Nanobody substitutions against a Thermoplasmatales PadR domain protein

The target was the transcription regulator PadR N-terminal domain-containing protein from Thermoplasmatales.

Target sequence: MLKPLILRILQGKPMHGYEIMKEISMRTDGLWRPTAGSIYPALSSLDEEGYIERKEMNQGNRIRQVYMITDSGREAMKDVDILSSDWIEGLKKLSRLW

Starting nanobody, numbered sequentially along the chain: QVQLVESGGGLVQAGGSLRLSCAASGFTSDDYIAHWYRQAPGKEREWVAAIEWDTGDTHYADSVKGRFTISRDNAKNTVYLQMNSLKPEDTAVYYCNVDEYDPDEGAFTYWGQGTQVTVSA

In silico complex, binder last:
């Protein structure tokens, strides 16, 4: 679940790993906040598999390390049907019952 | 500017212990994650451990669980990696890494210079 979600987020734009953590929390209305222990190993795995790559960007005097989805990553996502259902809204509803 | 300085590396026999330190300065927020990574010669950097600064939650790669402990000292802005039961496979340059989040500017990454750990058989 986590790796396909990371790739889906990165299809939208390049993002820093910590920003990806915040984005998942925001999209699930705080019901799923991935930990550093899940996000960073997943990013390392996706990078090693060639599905994402790292890029350094300058912002003022600071450097941002962002991840970008690759063509291989986009190809891997062709059969993943996250957009055909409102599964994020479904997760929010299910969690609120608890 | 944020600076990270690692120390505590060295040569140790298999089964031994070392404690690495990462002294940090210059942060503008308290919303950050500190990490240890390591890189053996000819290999990609490998994530080892993380501590979320605000909660204190710790996380470990499977290869080091039960042997390594990441911790912090808030008063000294220092992150530690206690490494026990060291194996030759743990030989690498160990890097301190911090991801800092700013709600207005986004997230930024900082790396230390690295400290060598060598575990002899």
């Amino acid at each position: 679940m986590l790796k396909p979600l990371i790739l889906r987020i990165l299809q939208g734009k390049p993002m820093h790993g910590y920003e990806i953590m915040k984005e998942i929390s925001m999209r699930t209305d705080g019901l799923w906040r991935p930990t550093a222990g899940s996000i960073y190993p997943a990013l390392s795995s996706l990078d090693e598999e060639g599905y994402i790559e790292r890029k350094e960007m300058n912002q003022g005097n600071r450097i941002r390390q962002v991840y970008m989805i690759t063509d291989s990553g986009r190809e891997a996502m062709k059969d993943v049907d996250i957009l055909s259902s409102d599964w994020i809204e479904g997760l929010k509803k299910l969690s609120r019952l608890w | 500017q944020v600076q990270l300085v690692e120390s505590g590396g060295g040569l140790v026999q298999a089964g031994g212990s070392l404690r690495l330190s990462c002294a940090a300065s210059g942060f503008t927020s308290d919303d950050y994650i500190a990490h240890w990574y390591r890189q053996a010669p000819g290999k990609e950097r490998e994530w080892v451990a993380a501590i979320e600064w605000d909660t204190g939650d710790t996380h470990y790669a499977d290869s080091v669980k039960g042997r390594f402990t990441i911790s912090r000292d808030n008063a000294k802005n220092t992150v530690y990696l206690q490494m026990n039961s060291l194996k030759p496979e743990d030989t690498a340059v160990y890097y301190c890494n911090v991801d800092e989040y700013d709600p207005d500017e986004g997230a930024f990454t900082y790396w230390g210079q690295g400290t060598q750990v060598t575990v002899s058989a």

All structures and outcomes described here were computed with a structural model, so they are plausible predictions that have not been verified by measurement.

1. The substitution D31Y, in the binder's CDR1, was predicted to weaken binding relative to the starting design. The aspartate had formed a salt bridge with target K22 and a hydrogen bond with target Y18, against which it also rested. The tyrosine variant could not be placed reliably, but losing the charge that paired with the lysine was a plausible cost. The starting design remained the incumbent.

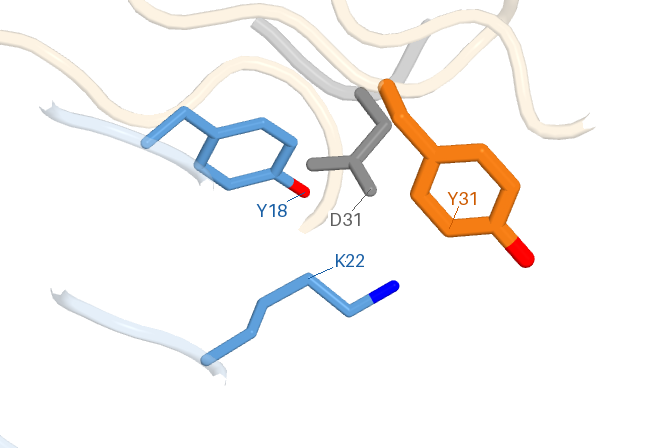
D31Y beside target Y18 and K22, with the old side chain in gray, the new one in orange and target residues in blue. Each close-up shows one of several predicted models, with close polar atoms joined by dashes; the discussion ignores those that don't recur across predictions.

2. F108Y, in CDR3, left predicted affinity about the same. Either ring lay against target Q59, R62 and R64, and the tyrosine added a hydrogen bond to Q59. Among other shifts, however, the backbone of binder E105 lost its bond to that same glutamine, so gains and losses may have cancelled. The substitution was not kept.

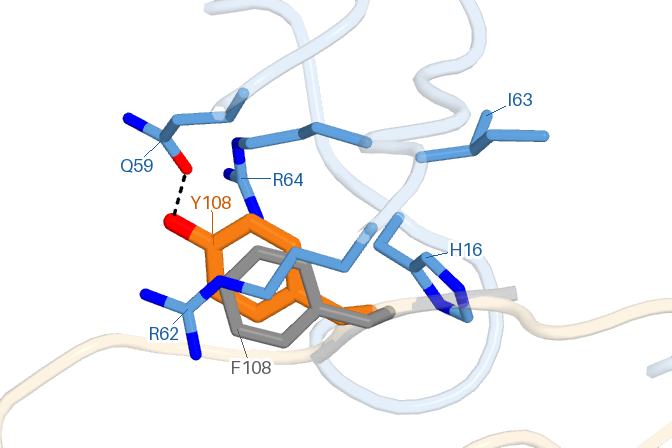
F108Y among target H16, Q59, R62, I63 and R64.

3. D99P/F108Y, both in CDR3, ranked far lower than the incumbent and gave no dependable binding geometry. Binder D99 had made hydrogen bonds to target H16 and Y40, which a proline side chain cannot do, and proline also constrains the backbone. Since F108Y alone had been neutral, D99P was the likely cause.

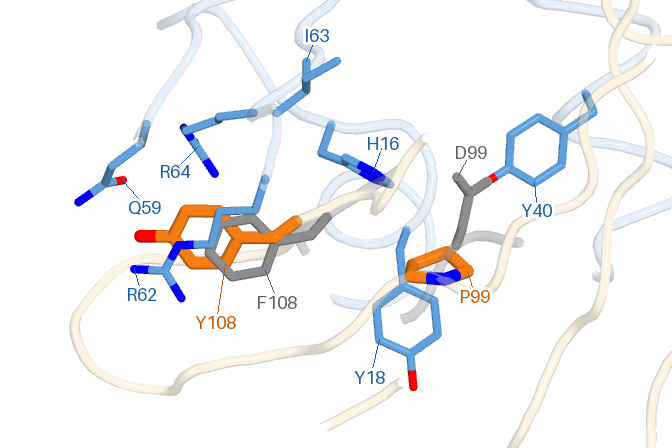
D99P/F108Y with target residues including H16, Y40, Q59 and R62.

4. Combining CDR1 and CDR3 substitutions in I33P/Y101S brought a large predicted loss. Binder I33 had nestled against target Y18, M21 and A36, while binder Y101 covered target Y18 and K22. The variant's position on the target was uncertain. Stripping nonpolar surface from around target Y18 could explain the loss, as could backbone strain from proline, but the substitutions were not tested separately.

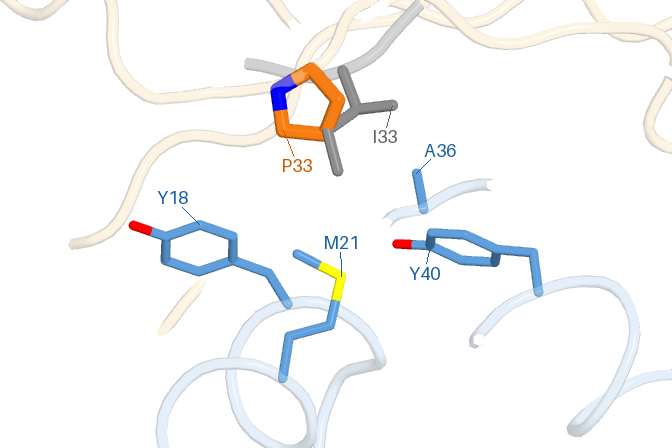
I33P near target Y18, M21, A36 and Y40.

5. With D31H/A107G, the design ranked about level with the incumbent, which stayed in place. The histidine only grazed target Y18, giving up the aspartate's hydrogen bond to it and the salt bridge to target K22. In CDR3, the glycine lost alanine's packing against target H16 and E19 but preserved the backbone hydrogen bonds to target E19 and R64.

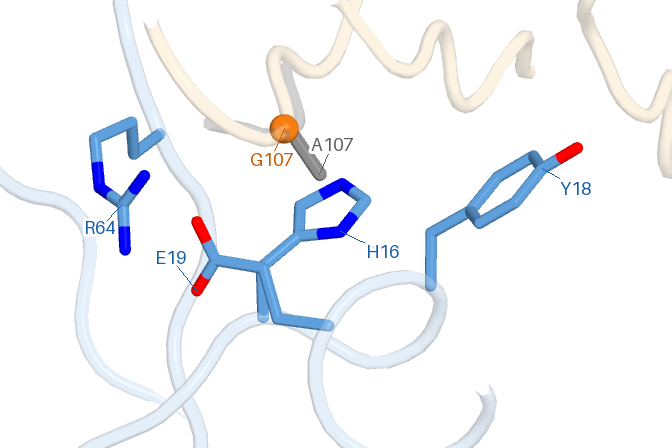
A107G beside target H16, Y18, E19 and R64.

6. A107G alone was expected to enhance affinity, and it became the incumbent. The backbone bonds to target E19 and R64 survived, the backbones of binder F108 and T109 gained bonds to target H16 and I63 respectively, and binder Y101 reached target E19. Removing the methyl group may have let the loop settle more favorably. By comparison, D31H appeared to have cancelled this benefit in round 5.

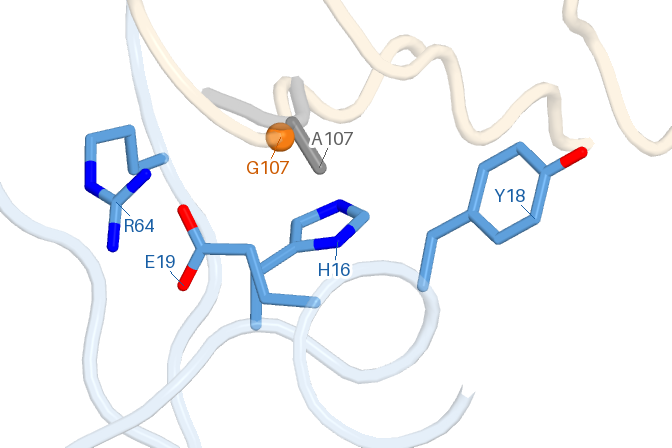
A107G with target H16, Y18, E19 and R64 around it.

7. F108Y/T109I was predicted to bind more weakly than the new incumbent. The isoleucine kept the backbone pairing with target I63 and touched target Q65, but lacked threonine's hydrogen bond to target H16. The tyrosine bonded to target Q59 while losing a backbone bond to target H16 and contact with target R64. Poorer anchoring at the histidine was one possible explanation.

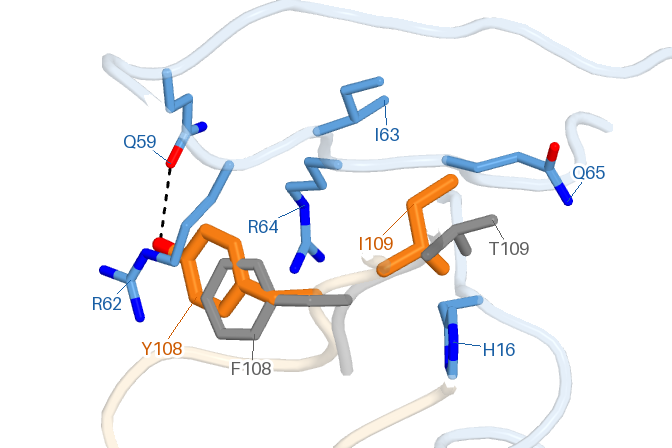
F108Y/T109I alongside target H16, Q59 and R62 through Q65.

8. D99S/E105Q, which removed negative charge from CDR3, ranked lower. The serine still hydrogen-bonded to target Y40 but no longer engaged target H16, and the glutamine made a hydrogen bond to target R62 where glutamate had made a salt bridge. Either the shorter reach at position 99 or the missing charges could have been responsible.

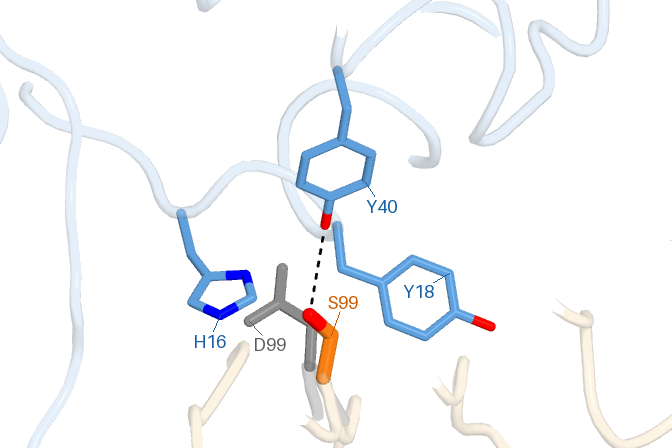
D99S near target H16, Y18 and Y40.

9. H35N/D99E produced a predicted gain, and both substitutions were carried forward. In CDR1, the asparagine leaned on target Y40 as the histidine had. The longer glutamate kept the hydrogen bond to Y40 and traded the one to target H16 for bonds to the backbone of target G17 and Y18. Backbone amides at the start of a helix generally suit a carboxylate, and the smaller residue 35 may have made room for it, though neither substitution could be credited alone.

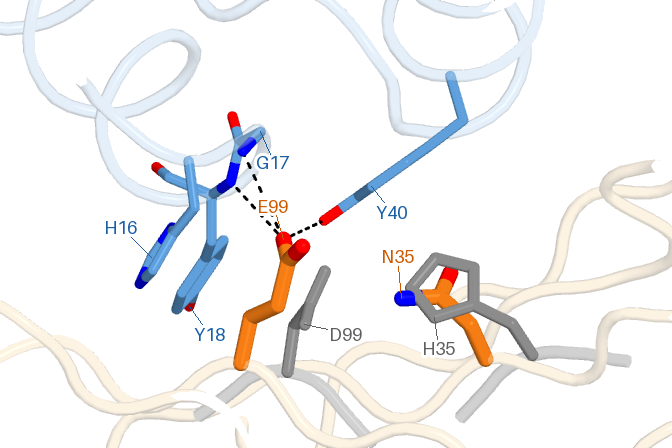
H35N/D99E beside target H16, G17, Y18 and Y40.

10. E99Q/T109Y was expected to reduce affinity greatly, and no trustworthy complex emerged. Glutamine removed the charge from the side chain that had bonded to target G17, Y18 and Y40. Tyrosine put a bulky ring where threonine had fitted along the target strand from I63 to Q65. Either change might have disrupted the interface.

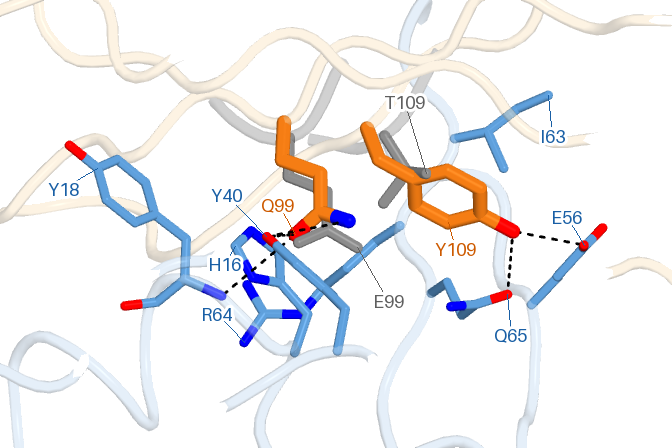
E99Q/T109Y with target residues including H16, Y18, Y40, I63 and Q65.

11. For D31S/Y101L, the result was a predicted loss. The leucine maintained the tyrosine's contacts with target Y18, E19 and K22 and also reached target H16. The serine, however, lost the hydrogen bond to Y18 and the salt bridge to K22. This fitted the earlier signs that binder position 31 favored aspartate, although losing the aromatic ring at 101 may also have mattered.

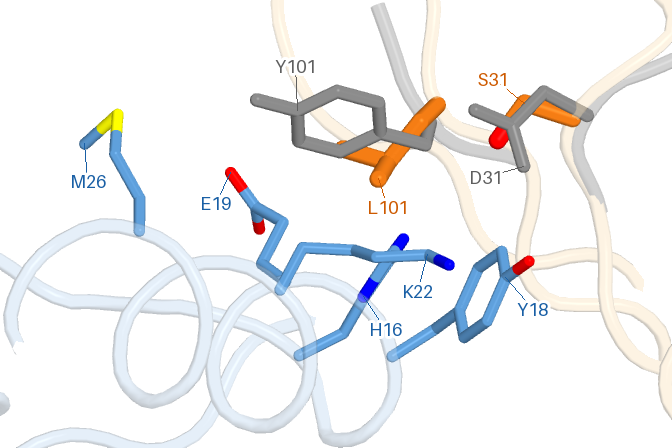
D31S/Y101L among target H16, Y18, E19, K22 and M26.

12. Y32I, in CDR1, made no appreciable difference to predicted affinity and was not adopted. Both side chains merely brushed target Y18. Elsewhere, binder I33 and E52 gained contacts with target A36, while binder E99 lost its bonds to the backbone of target G17 and Y18. Those bonds were therefore perhaps dispensable, or offset by the gains.

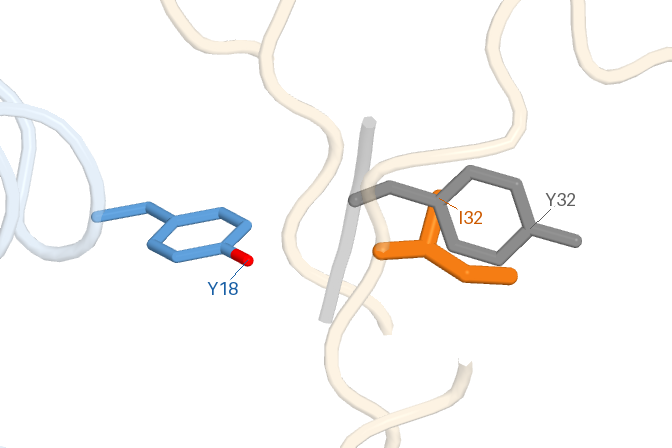
Y32I next to target Y18.

13. A50Y/E105A was predicted to bind far more weakly, with no reliable placement on the target. Binder A50, in CDR2, had only slight contact with target A36, and a tyrosine there may have been too large to fit. Binder E105 had bonded to target Q59 through its backbone, which alanine could in principle also do. That made crowding the more plausible explanation, though the lost charge could have contributed.

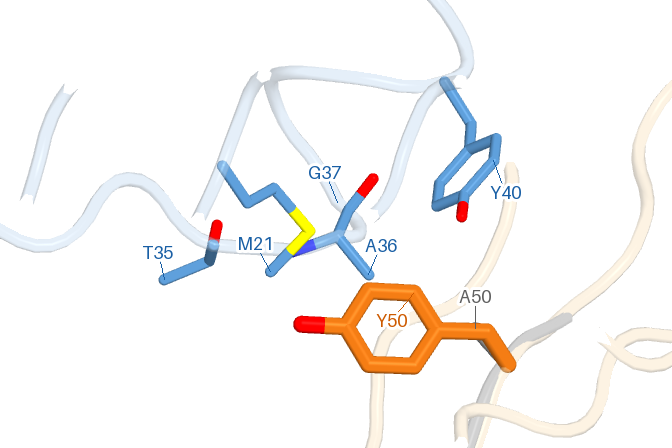
A50Y laid onto the earlier design's pose, near target M21, T35, A36, G37 and Y40.

14. The CDR3 pair E100F/Y110I ranked far lower, and its binding mode was left unresolved. Binder E100 had contributed a backbone hydrogen bond to target H16, and binder Y110 had scarcely reached target R62. These contacts did not explain so large an effect, which might instead have reflected a change in loop shape.

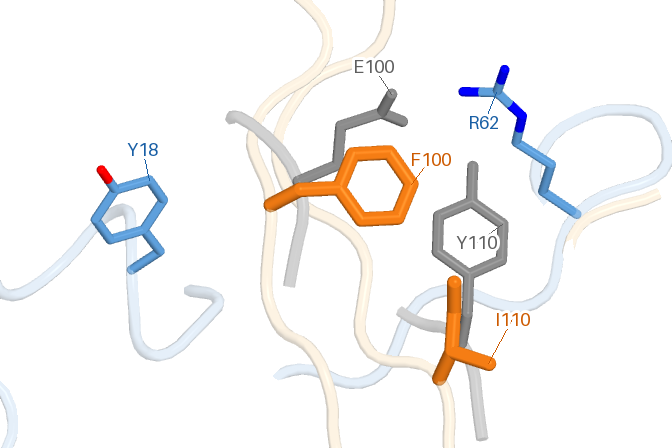
E100F/Y110I with target Y18 and R62.

15. A large predicted loss followed N35H/T109V. The restored histidine touched target Y40 and added a hydrogen bond to it. Valine, shaped like threonine but without its hydroxyl, retained the backbone pairing with target I63 but lost the bond to the backbone of target Q65 and contact with target R64. The missing hydroxyl was a suspect, as in round 7, but histidine might also have suited binder E99 poorly.

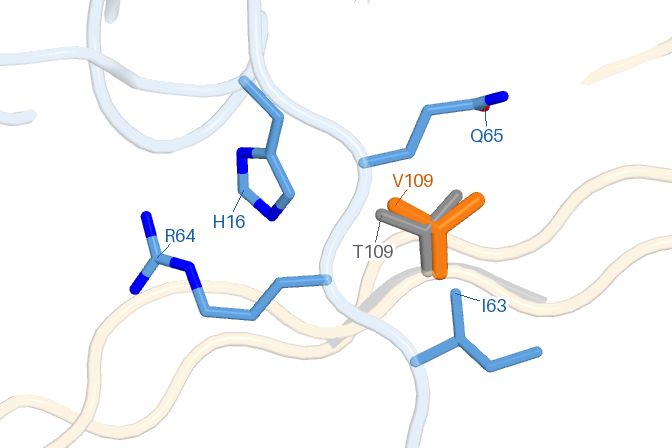
T109V beside target H16, I63, R64 and Q65.

16. Y32P/I33M, at adjacent CDR1 positions, was expected to reduce affinity sharply. Binder I33 had rested against target Y18 and Y40, whereas binder Y32 made little contact. The variant had no convincing bound structure. Proline may have distorted the loop, or the flexible methionine may have been a poor replacement for a compact, branched side chain.

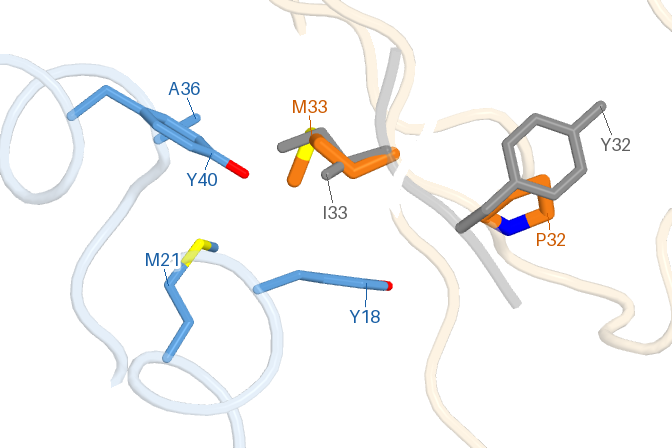
Y32P/I33M near target Y18, M21, A36 and Y40.

17. At the same positions, Y32W/I33T ranked far lower than the incumbent. The tryptophan stayed peripheral, while the smaller, polar threonine only skimmed target Y18, A36 and Y40. Binder E99 also exchanged its bonds to the target backbone for one to target H16. Because position 32 had tolerated isoleucine, lost hydrophobic packing at 33 seemed the likelier cause, although tryptophan's bulk could not be excluded.

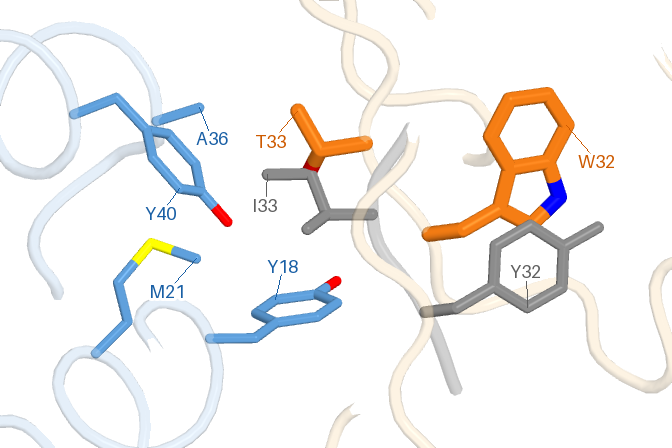
Y32W/I33T with target Y18, M21, A36 and Y40.

18. E100L/F108D was predicted to bind more tightly and became the incumbent. The leucine preserved the backbone bond to target H16. The aspartate gave up the ring's contacts with target Q59, I63 and R64 but formed a salt bridge with target R62, which also gained hydrogen bonds from the backbones of binder E105 and G106. Moving a negative charge toward this arginine plausibly helped, though neither substitution was tested alone.

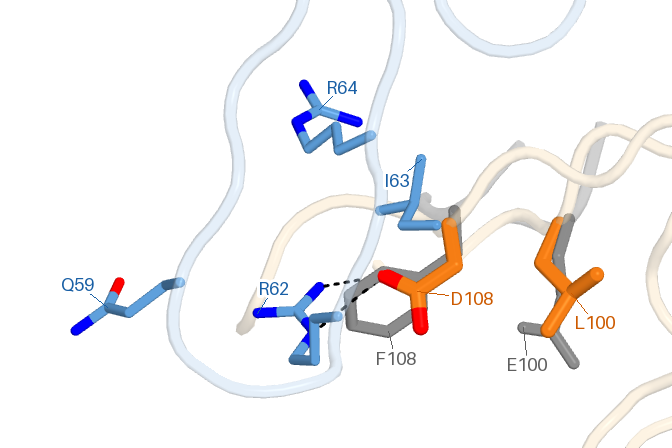
E100L/F108D with target Q59, R62, I63 and R64.

The best design overall came from round 18 and carried H35N/D99E/E100L/A107G/F108D. It ranked far higher than the starting nanobody, and its interface was predicted with confidence.

Final sequence: QVQLVESGGGLVQAGGSLRLSCAASGFTSDDYIANWYRQAPGKEREWVAAIEWDTGDTHYADSVKGRFTISRDNAKNTVYLQMNSLKPEDTAVYYCNVELYDPDEGGDTYWGQGTQVTVSA

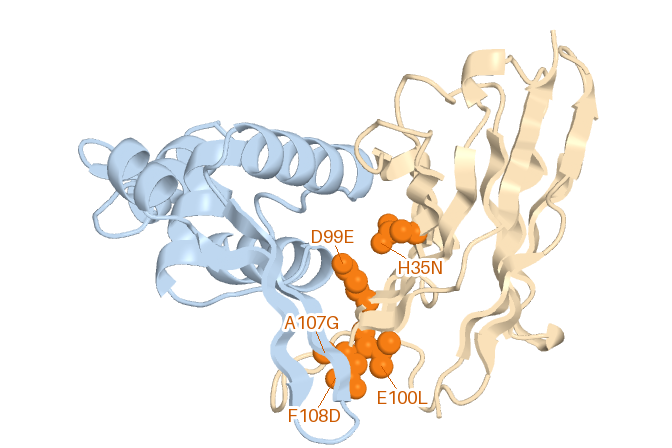
The whole final complex, with the target in pale blue, the binder in pale orange and side chains that differ from the start as orange spheres.

Against the target's helices, the predictions favored hydrophobic packing flanked by well-placed acids. Binder I33 met target Y18, M21 and Y40, and binder Y101 covered target Y18, E19 and K22. Binder W47 and H59, which were never varied, lay over target A36 and G37. The preferred acids were aspartate at binder position 31, paired with target K22, and glutamate at 99, accompanied by asparagine at 35 and reaching target Y40 and the backbone of target G17 and Y18.

Along the target strand from R62 to Q65, the predictions favored a CDR3 that bonded through its backbone and carried small side chains: glycine at 107, threonine at 109 and, together with leucine at 100, aspartate at 108 facing target R62. Only the glycine's benefit was isolated.

The predictions argued against removing the acids at binder positions 31 and 99, replacing the isoleucine at 33 or the threonine at 109, and placing proline at 32, 33 or 99 or an aromatic ring at 50 or 100. Most of these cautions came from paired substitutions, so they applied more firmly to the pairs than to any single position.